Researcher: The target is a bacterial plasmid stabilization protein: MYKVVLTKQAENFFNLVMKSQPQMGLRISKVIDLLSEEPQCGVPLHGELKGLYKYRVGTYRIIYQISHSKLIITVIDK

The starting antibody Fv, numbered sequentially along each chain, is: VH: EVQLVESGGGLVQPGGSLRLSCAASGFTIKNYDIHWVRQAPGKGLEWVAYIDASDGATSYADSVKGRFTISADTSKNTAYLQMNSLRAEDTAVYYCARRSEDYPRTMEYWGQGTLVTVSS VL: DIQMTQSPSSLSASVGDRVTITCRASQSVRDQLAWYQQKPGKAPKLLIYSTSLLASGVPSRFSGSRSGTDFTLTISSLQPEDFATYYCQQVLYRPTTFGQGTKVEIK

The predicted pose of the binder on its target:
Amino acid sequence: MYKVVLTKQAENFFNLVMKSQPQMGLRISKVIDLLSEEPQCGVPLHGELKGLYKYRVGTYRIIYQISHSKLIITVIDK
Amino acid sequence: EVQLVESGGGLVQPGGSLRLSCAASGFTIKNYDIHWVRQAPGKGLEWVAYIDASDGATSYADSVKGRFTISADTSKNTAYLQMNSLRAEDTAVYYCARRSEDYPRTMEYWGQGTLVTVSS
Amino acid sequence: DIQMTQSPSSLSASVGDRVTITCRASQSVRDQLAWYQQKPGKAPKLLIYSTSLLASGVPSRFSGSRSGTDFTLTISSLQPEDFATYYCQQVLYRPTTFGQGTKVEIK
Repeated sequence: MYKVVLTKQAENFFNLVMKSQPQMGLRISKVIDLLSEEPQCGVPLHGELKGLYKYRVGTYRIIYQISHSKLIITVIDK
Repeated sequence: EVQLVESGGGLVQPGGSLRLSCAASGFTIKNYDIHWVRQAPGKGLEWVAYIDASDGATSYADSVKGRFTISADTSKNTAYLQMNSLRAEDTAVYYCARRSEDYPRTMEYWGQGTLVTVSS
Repeated sequence: DIQMTQSPSSLSASVGDRVTITCRASQSVRDQLAWYQQKPGKAPKLLIYSTSLLASGVPSRFSGSRSGTDFTLTISSLQPEDFATYYCQQVLYRPTTFGQGTKVEIK
């Protein structure tokens, strides 16, 4: 299980979602928990984003990476 | 209302080509993965391919890799499956499906299917 | 790839019967398992997601459960409209994979 770390950008956007769409925010949170245990279930990205992964929830996507023992949530966007 | 309508199925000889269309309405395909799932007569469901129209990411089942190409035209809200080098074992009803908004990776909306028959 | 093995391949049952269908994953897929119903000539219909949660509009006679890698779909009192083929699908690992199906027929 990886320790979850959100970038400032990801945290700000996640807090916005939690405020405006709390049910979607909860679903995003559950996906982050899943990714901390099964990070390979996301889709690997290529090109300039090589080394990153994505996982879609509704119209949102979670962009993340694994660094040592951490799951780094880099971006949450539409 | 979310709808998906497949078209382009038909009878084709082995080695031939066919292009299937999946016209979407009630949502914007740019925001969702679109999948193709096929079902041979009297058989079960087999996932074939998906596309994420937002960034063009694609994936294919090993059984069709190199022969099939999935694509999307967001201006027409339509996904396509180009099928080349068709074989008898590709004979199936082809469904397009959209994932659930709330339940990741499940296929909540399905089209009616279009039949592809590969026979000499 | 994750293999999903359903049993039985088919069964015959009467209206009012309790029906149980199983699906075994070749390795853990956690709770990331869906069930679909398909009637002849129709597209599949999502019944259950996340092992046990009912999709919108699905009757409460349908339920799902898990024990390790074994998943069960139960119909508590079979109705005439439930004669169909049922498929499980694991959605944790790529590629997503389906079980081979279980056909429920009228006795």

Modeller: All structures and outcomes here come from computational prediction, not from measurement.

Researcher: What does heavy Y50F/light Y93F do in the first trial?

Modeller: It is predicted to bind better and becomes the template. Both edits remove a tyrosine hydroxyl. Heavy F50, in CDR-H2, rests against target V43, which the tyrosine only grazed. Light F93, in CDR-L3, trades a hydrogen bond to target E38 for packing against it. A less polar ring plausibly suits the valine, but either edit could be responsible.

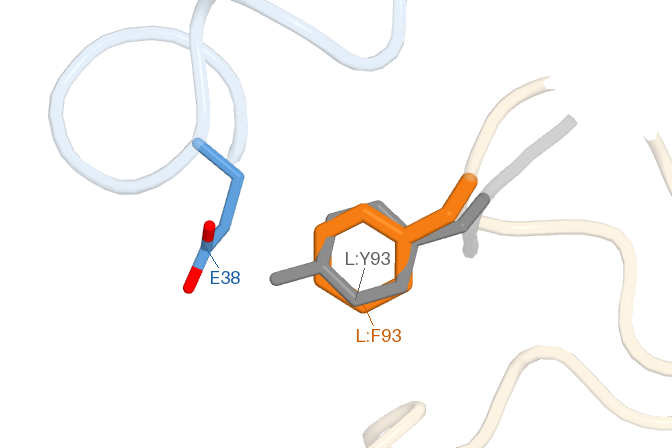
Light Y93F beside target E38, with the old side chain gray, the new one orange and target residues blue. Each close-up shows one of several predicted models, with close polar atoms joined by dashes; the text follows the consensus of the predictions, so the two can differ.

Researcher: And light F93H alone?

Modeller: Predicted binding is stronger, so histidine enters the template. It makes less contact with target E38 than phenylalanine does, while light R30 in CDR-L1 regains packing on that glutamate. The smaller ring may leave the arginine more room.

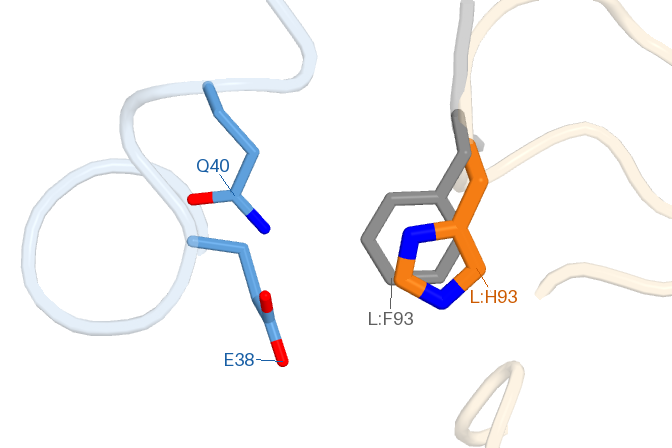
Light F93H near target E38 and Q40.

Researcher: What about heavy A57T/M107L?

Modeller: The pair is predicted to diminish binding and is dropped. In CDR-H2, heavy T57 packs against and hydrogen-bonds to target K54, which alanine only brushed, but heavy D55 loses its packing there. Heavy 107 stays clear of the target with either residue. These contacts don't reveal which edit is costly.

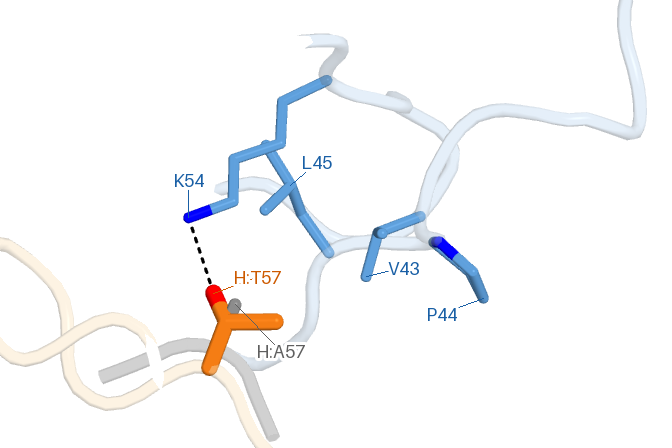
Heavy A57T among target V43, P44, L45 and K54.

Researcher: How does heavy E101Y/R105N, in CDR-H3, fare?

Modeller: Predicted binding is about the same, and the template stays. Heavy Y101 lies against target M24 and G58, and its backbone hydrogen bond goes to G58 instead of target R27. Heavy N105 lacks the arginine's bond to the target C41 backbone. Gains and losses may cancel.

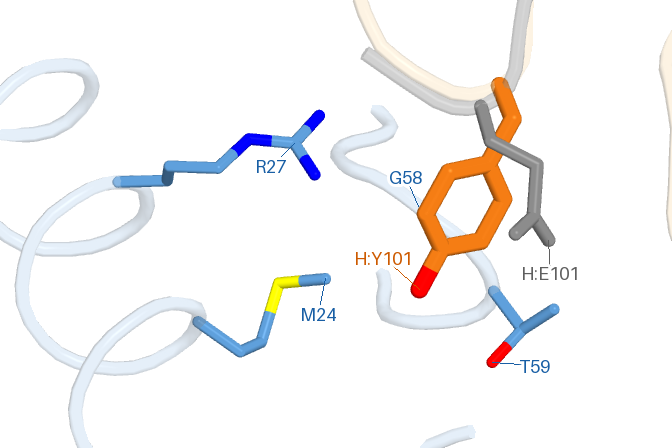
Heavy E101Y with target M24, R27, G58 and T59.

Researcher: What happens with heavy D55Y/Y103L/P104T?

Modeller: It is predicted to bind far worse, with no reliable placement on the target, and is discarded. In the template, heavy D55 forms salt bridges with target K54 and R61, whereas heavy Y103 and P104 make little or no contact. Losing the charge is a likely cause, though replacing proline could also reshape CDR-H3.

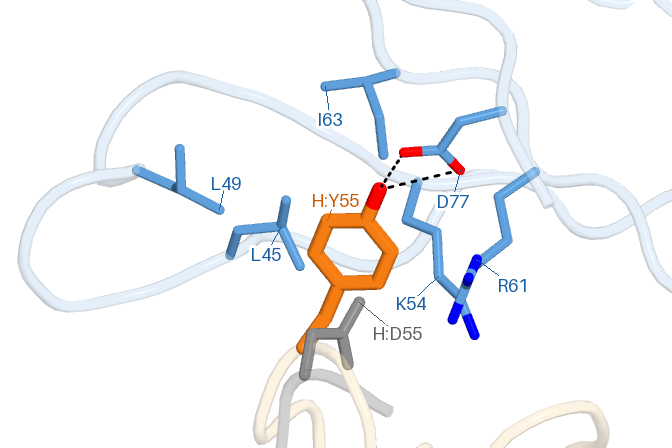
Heavy D55Y with target K54, R61 and nearby residues.

Researcher: And heavy D55S/A57D/R99K/E101V?

Modeller: Predicted binding is much weaker, so the template stands. No trustworthy complex emerges. The heavy D55 salt bridges go again, and an aspartate at heavy 57 doesn't rescue this combination. Heavy R99, which lies along target R56 and bonds to the target G58 backbone, also changes, so the blame can't be divided.

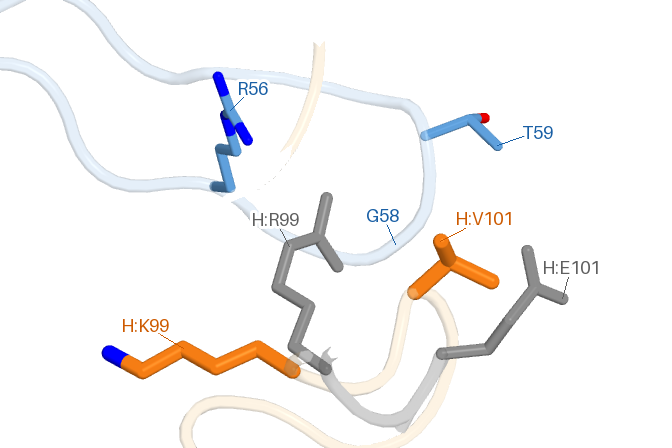
Heavy R99K/E101V near target R56, G58 and T59.

Researcher: What does heavy N31D do by itself?

Modeller: Predicted binding is essentially unchanged, and the edit isn't kept. This CDR-H1 residue shifts from grazing target R56 to grazing target T59. The added charge forms no salt bridge, which may be why it matters so little.

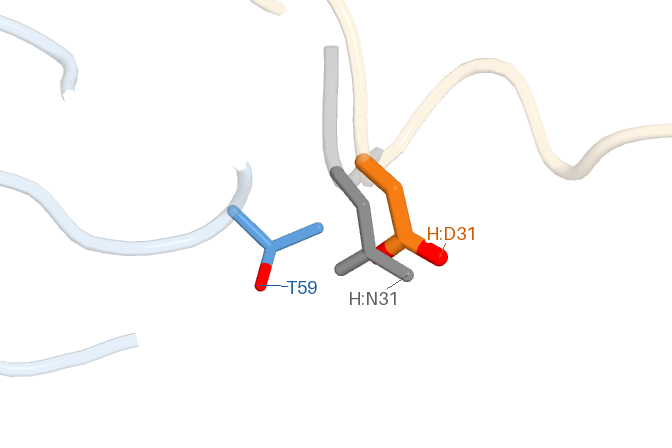
Heavy N31D beside target T59.

Researcher: How about heavy D33S/A57S/Y103W?

Modeller: It is predicted to diminish binding sharply and is set aside. The binding mode becomes uncertain, although none of the original residues makes more than light contact. Heavy D33, in CDR-H1, sits near target K54 and R56, so its charge may help even without a salt bridge.

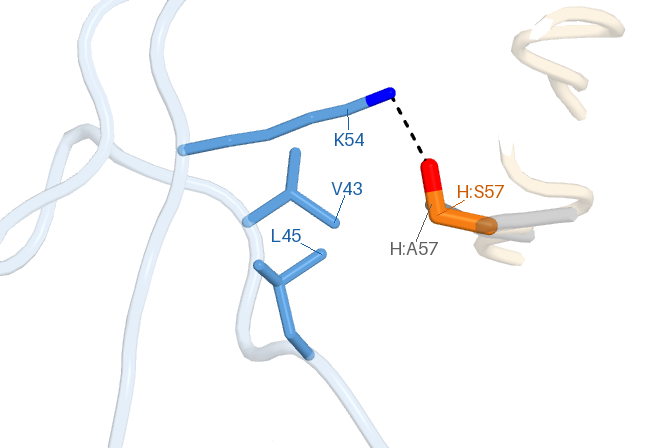
Heavy A57S near target V43, L45 and K54.

Researcher: And light Q32Y, in CDR-L1?

Modeller: It is predicted to bind worse, so glutamine stays. Glutamine only skims target L34 and Y55, while tyrosine packs against L34, as light R30 now does too. The contacts don't explain the decline, but extra hydrophobic contact is evidently no guarantee of improvement.

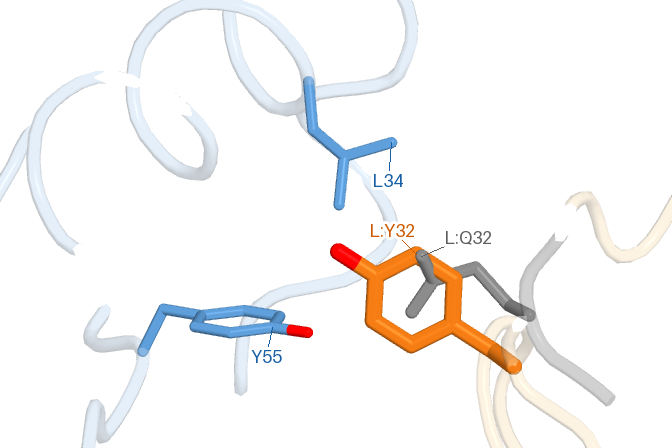
Light Q32Y with target L34 and Y55.

Researcher: What comes of heavy K30T/N31D with light R94L?

Modeller: The set is predicted to boost binding and becomes the template. Heavy 30 has no steady contact before or after, and heavy D31 again grazes target T59. In CDR-L3, light R94 bonds to the backbone of target Q40 and G42 and packs on target V43 and P44, whereas leucine only brushes V43. Despite these losses, a less positive binder may suit the target's basic patch. Heavy N31D alone was neutral, which points to the other edits or the combination.

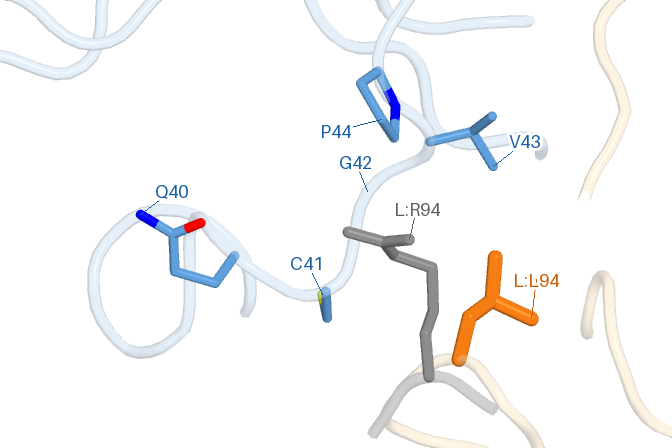
Light R94L along target Q40 to P44.

Researcher: What about light R30G/L92R?

Modeller: Predicted binding is far weaker, and neither edit is kept. Light R92 takes over the salt bridges to target E37 and E38 that light R30 supplied. However, it retains only target L34 of the leucine's packing partners, losing E38 and C41, and heavy E101 loses its backbone bonds to target R27 and G58. Relocating the charge seems not to replace the original arrangement.

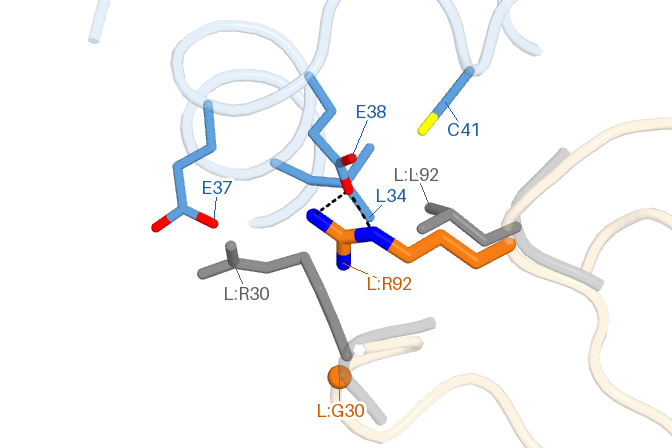
Light R30G/L92R with target L34, E37, E38 and C41.

Researcher: And heavy D52L/S54V, in CDR-H2?

Modeller: It is predicted to bind much worse, leaving the template in place. No dependable pose is found. Heavy D52 forms salt bridges with target K54 and R56, and heavy S54 hydrogen-bonds to R56. Hydrophobic side chains can do neither, and probably leave those charges poorly compensated.

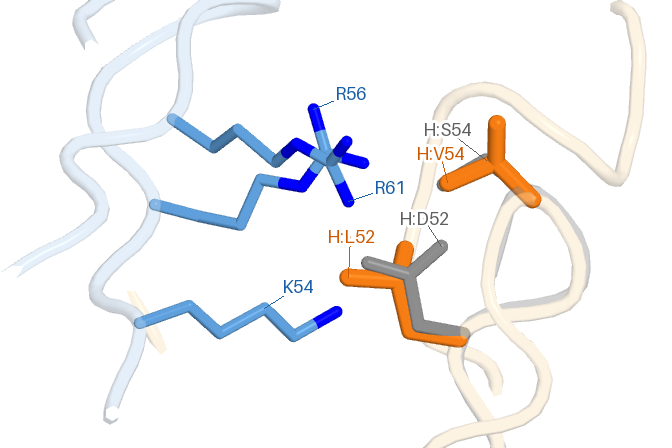
Heavy D52L/S54V laid onto the earlier design's pose, near target K54, R56 and R61.

Researcher: How does heavy D33F/light H93G do?

Modeller: It is predicted to diminish binding greatly and is discarded, with no credible docking. Heavy D33 lightly touches target R56, and light H93 skims target E38, Q40 and C41. This second loss of heavy D33 strengthens the suspicion that it matters, though glycine could also loosen CDR-L3.

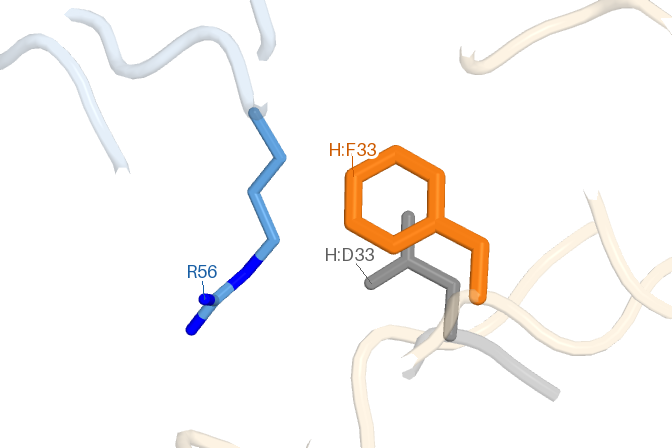
Heavy D33F beside target R56.

Researcher: What about heavy S54D/R99A/R105L with light Q32K?

Modeller: Predicted binding is much weaker, so the template holds. The complex can't be placed with confidence. The edits replace three heavy side chains that hydrogen-bond to the target: S54 to R56, R99 to the G58 backbone and R105 to the C41 backbone. Light Q32 has only slight contacts. Aspartate might seem apt beside an arginine, but this trial can't judge it separately.

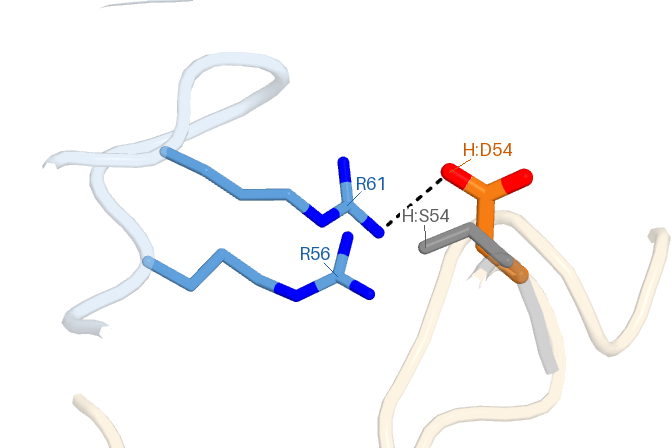
Heavy S54D near target R56 and R61.

Researcher: And heavy P104W with light Q32Y/H93M?

Modeller: It is predicted to bind worse and is dropped. Where proline packs only on target Y55, heavy W104 also reaches target V43, K54 and R56. Light Y32 gains packing on target L34, and light M93 on target Q40 and C41. Yet heavy R99 and E101 lose their bonds to the target G58 backbone, suggesting that bulk displaces CDR-H3. Light Q32Y was also unfavorable alone.

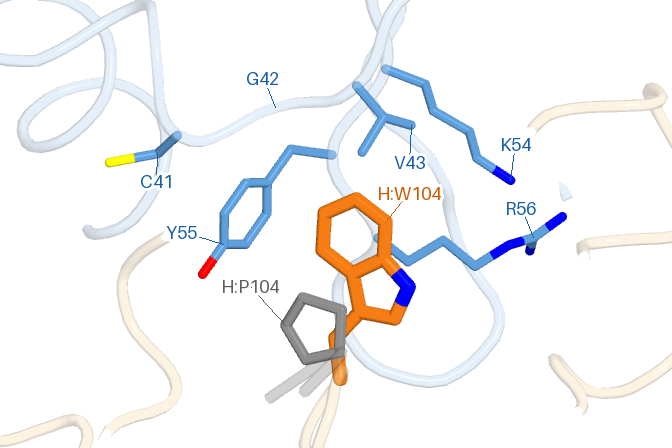
Heavy P104W among target V43, K54, Y55 and R56.

Researcher: What happens with heavy A57T/Y103D and light R30K/H93F?

Modeller: The combination is predicted to bind better and becomes the template. Heavy T57 again bonds to target K54. Heavy D103 approaches target Y55 and R56, adding negative charge where tyrosine had no steady contact. Light K30 preserves the salt bridges to target E37 and E38, and light F93 packs on target E38, Q40 and C41. Heavy T57 featured in an earlier loss, and light F93 once trailed histidine, so either context matters or the other edits outweigh them.

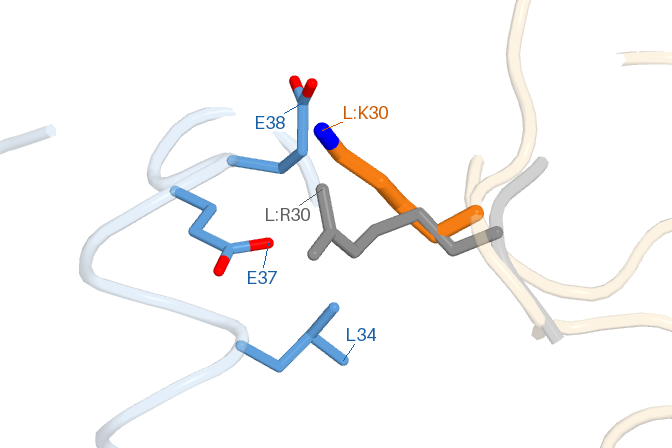
Light R30K with target L34, E37 and E38.

Researcher: How about heavy T30S/Y32R/D55T?

Modeller: Predicted binding is far weaker, and the edits are rejected. Heavy T55 only grazes target K54 and R61, losing both salt bridges. Heavy R32 gives up the tyrosine's packing on target T59, while heavy S30 just brushes target R56. Removing an acid and adding a base probably both work against this positive surface.

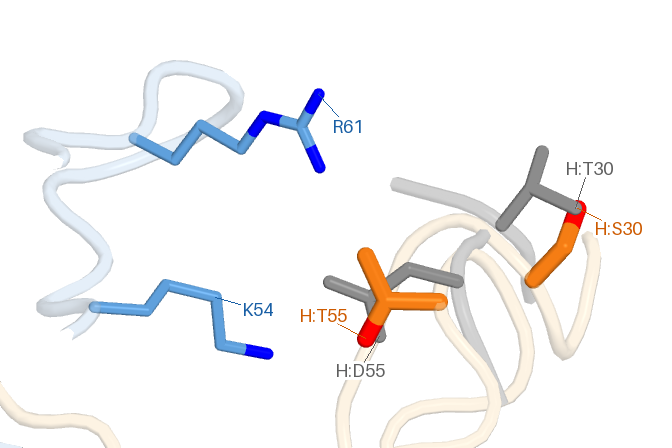
Heavy T30S/D55T with target K54 and R61.

Researcher: And heavy D52P/R105N?

Modeller: It is predicted to bind far worse, with no reliable pose, so the template is retained. Heavy D52's salt bridges to target K54 and R56 are removed, along with heavy R105's bond to the target C41 backbone. Heavy R105N was tolerated in an earlier pair, making D52P the likelier cause, through lost charge or a distorted loop.

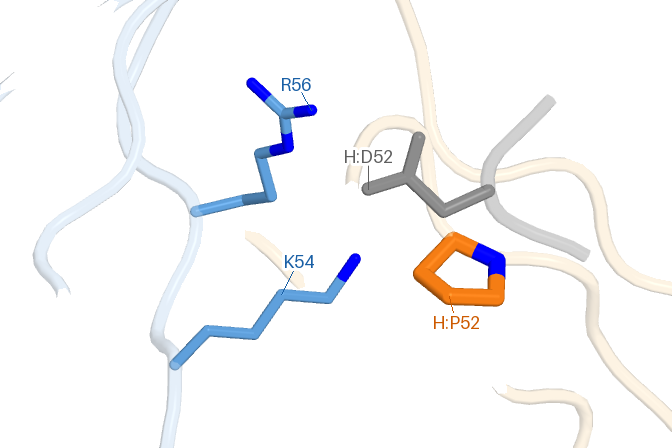
Heavy D52P laid onto the earlier design's pose, near target K54 and R56.

Researcher: Which design is best overall?

Modeller: The template carrying heavy K30T/N31D/Y50F/A57T/Y103D and light R30K/Y93F/R94L. It is predicted to bind far better than the start, with a confidently modelled interface: VH: EVQLVESGGGLVQPGGSLRLSCAASGFTITDYDIHWVRQAPGKGLEWVAFIDASDGTTSYADSVKGRFTISADTSKNTAYLQMNSLRAEDTAVYYCARRSEDDPRTMEYWGQGTLVTVSS VL: DIQMTQSPSSLSASVGDRVTITCRASQSVKDQLAWYQQKPGKAPKLLIYSTSLLASGVPSRFSGSRSGTDFTLTISSLQPEDFATYYCQQVLFLPTTFGQGTKVEIK

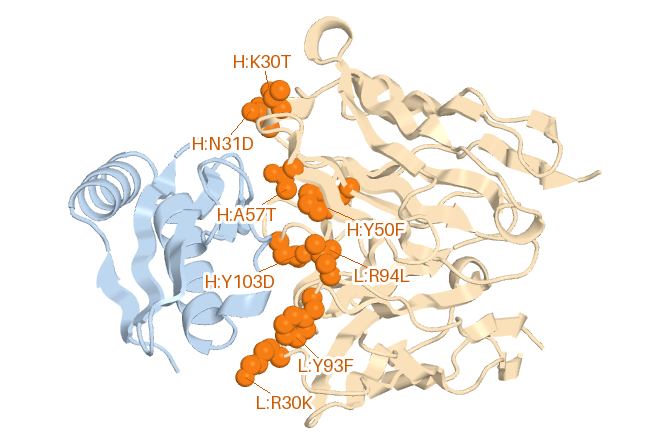
The final complex, target pale blue and binder pale orange, with side chains that differ from the start as orange spheres.

Researcher: What does this target want from a binder?

Modeller: The predictions favor matching its two charged patches. Target K54, R56 and R61 call for aspartates at heavy 52 and 55, supported by serine at heavy 54 and probably aspartate at heavy 33. Every variant replacing one of these fares far worse, though always alongside other edits. Target E37 and E38 suit lysine or arginine at light 30.

Around those patches, the favored design packs heavy F50 on target V43, light L92 on target L34 and C41, and a ring at light 93 near target E38. It also keeps heavy R99 and E101 bonded to the target G58 backbone. The predictions argue against stripping acids from the basic patch, shifting the positive charge from light 30 to 92, or adding bulk at light 32 and perhaps heavy 104 simply to gain contact.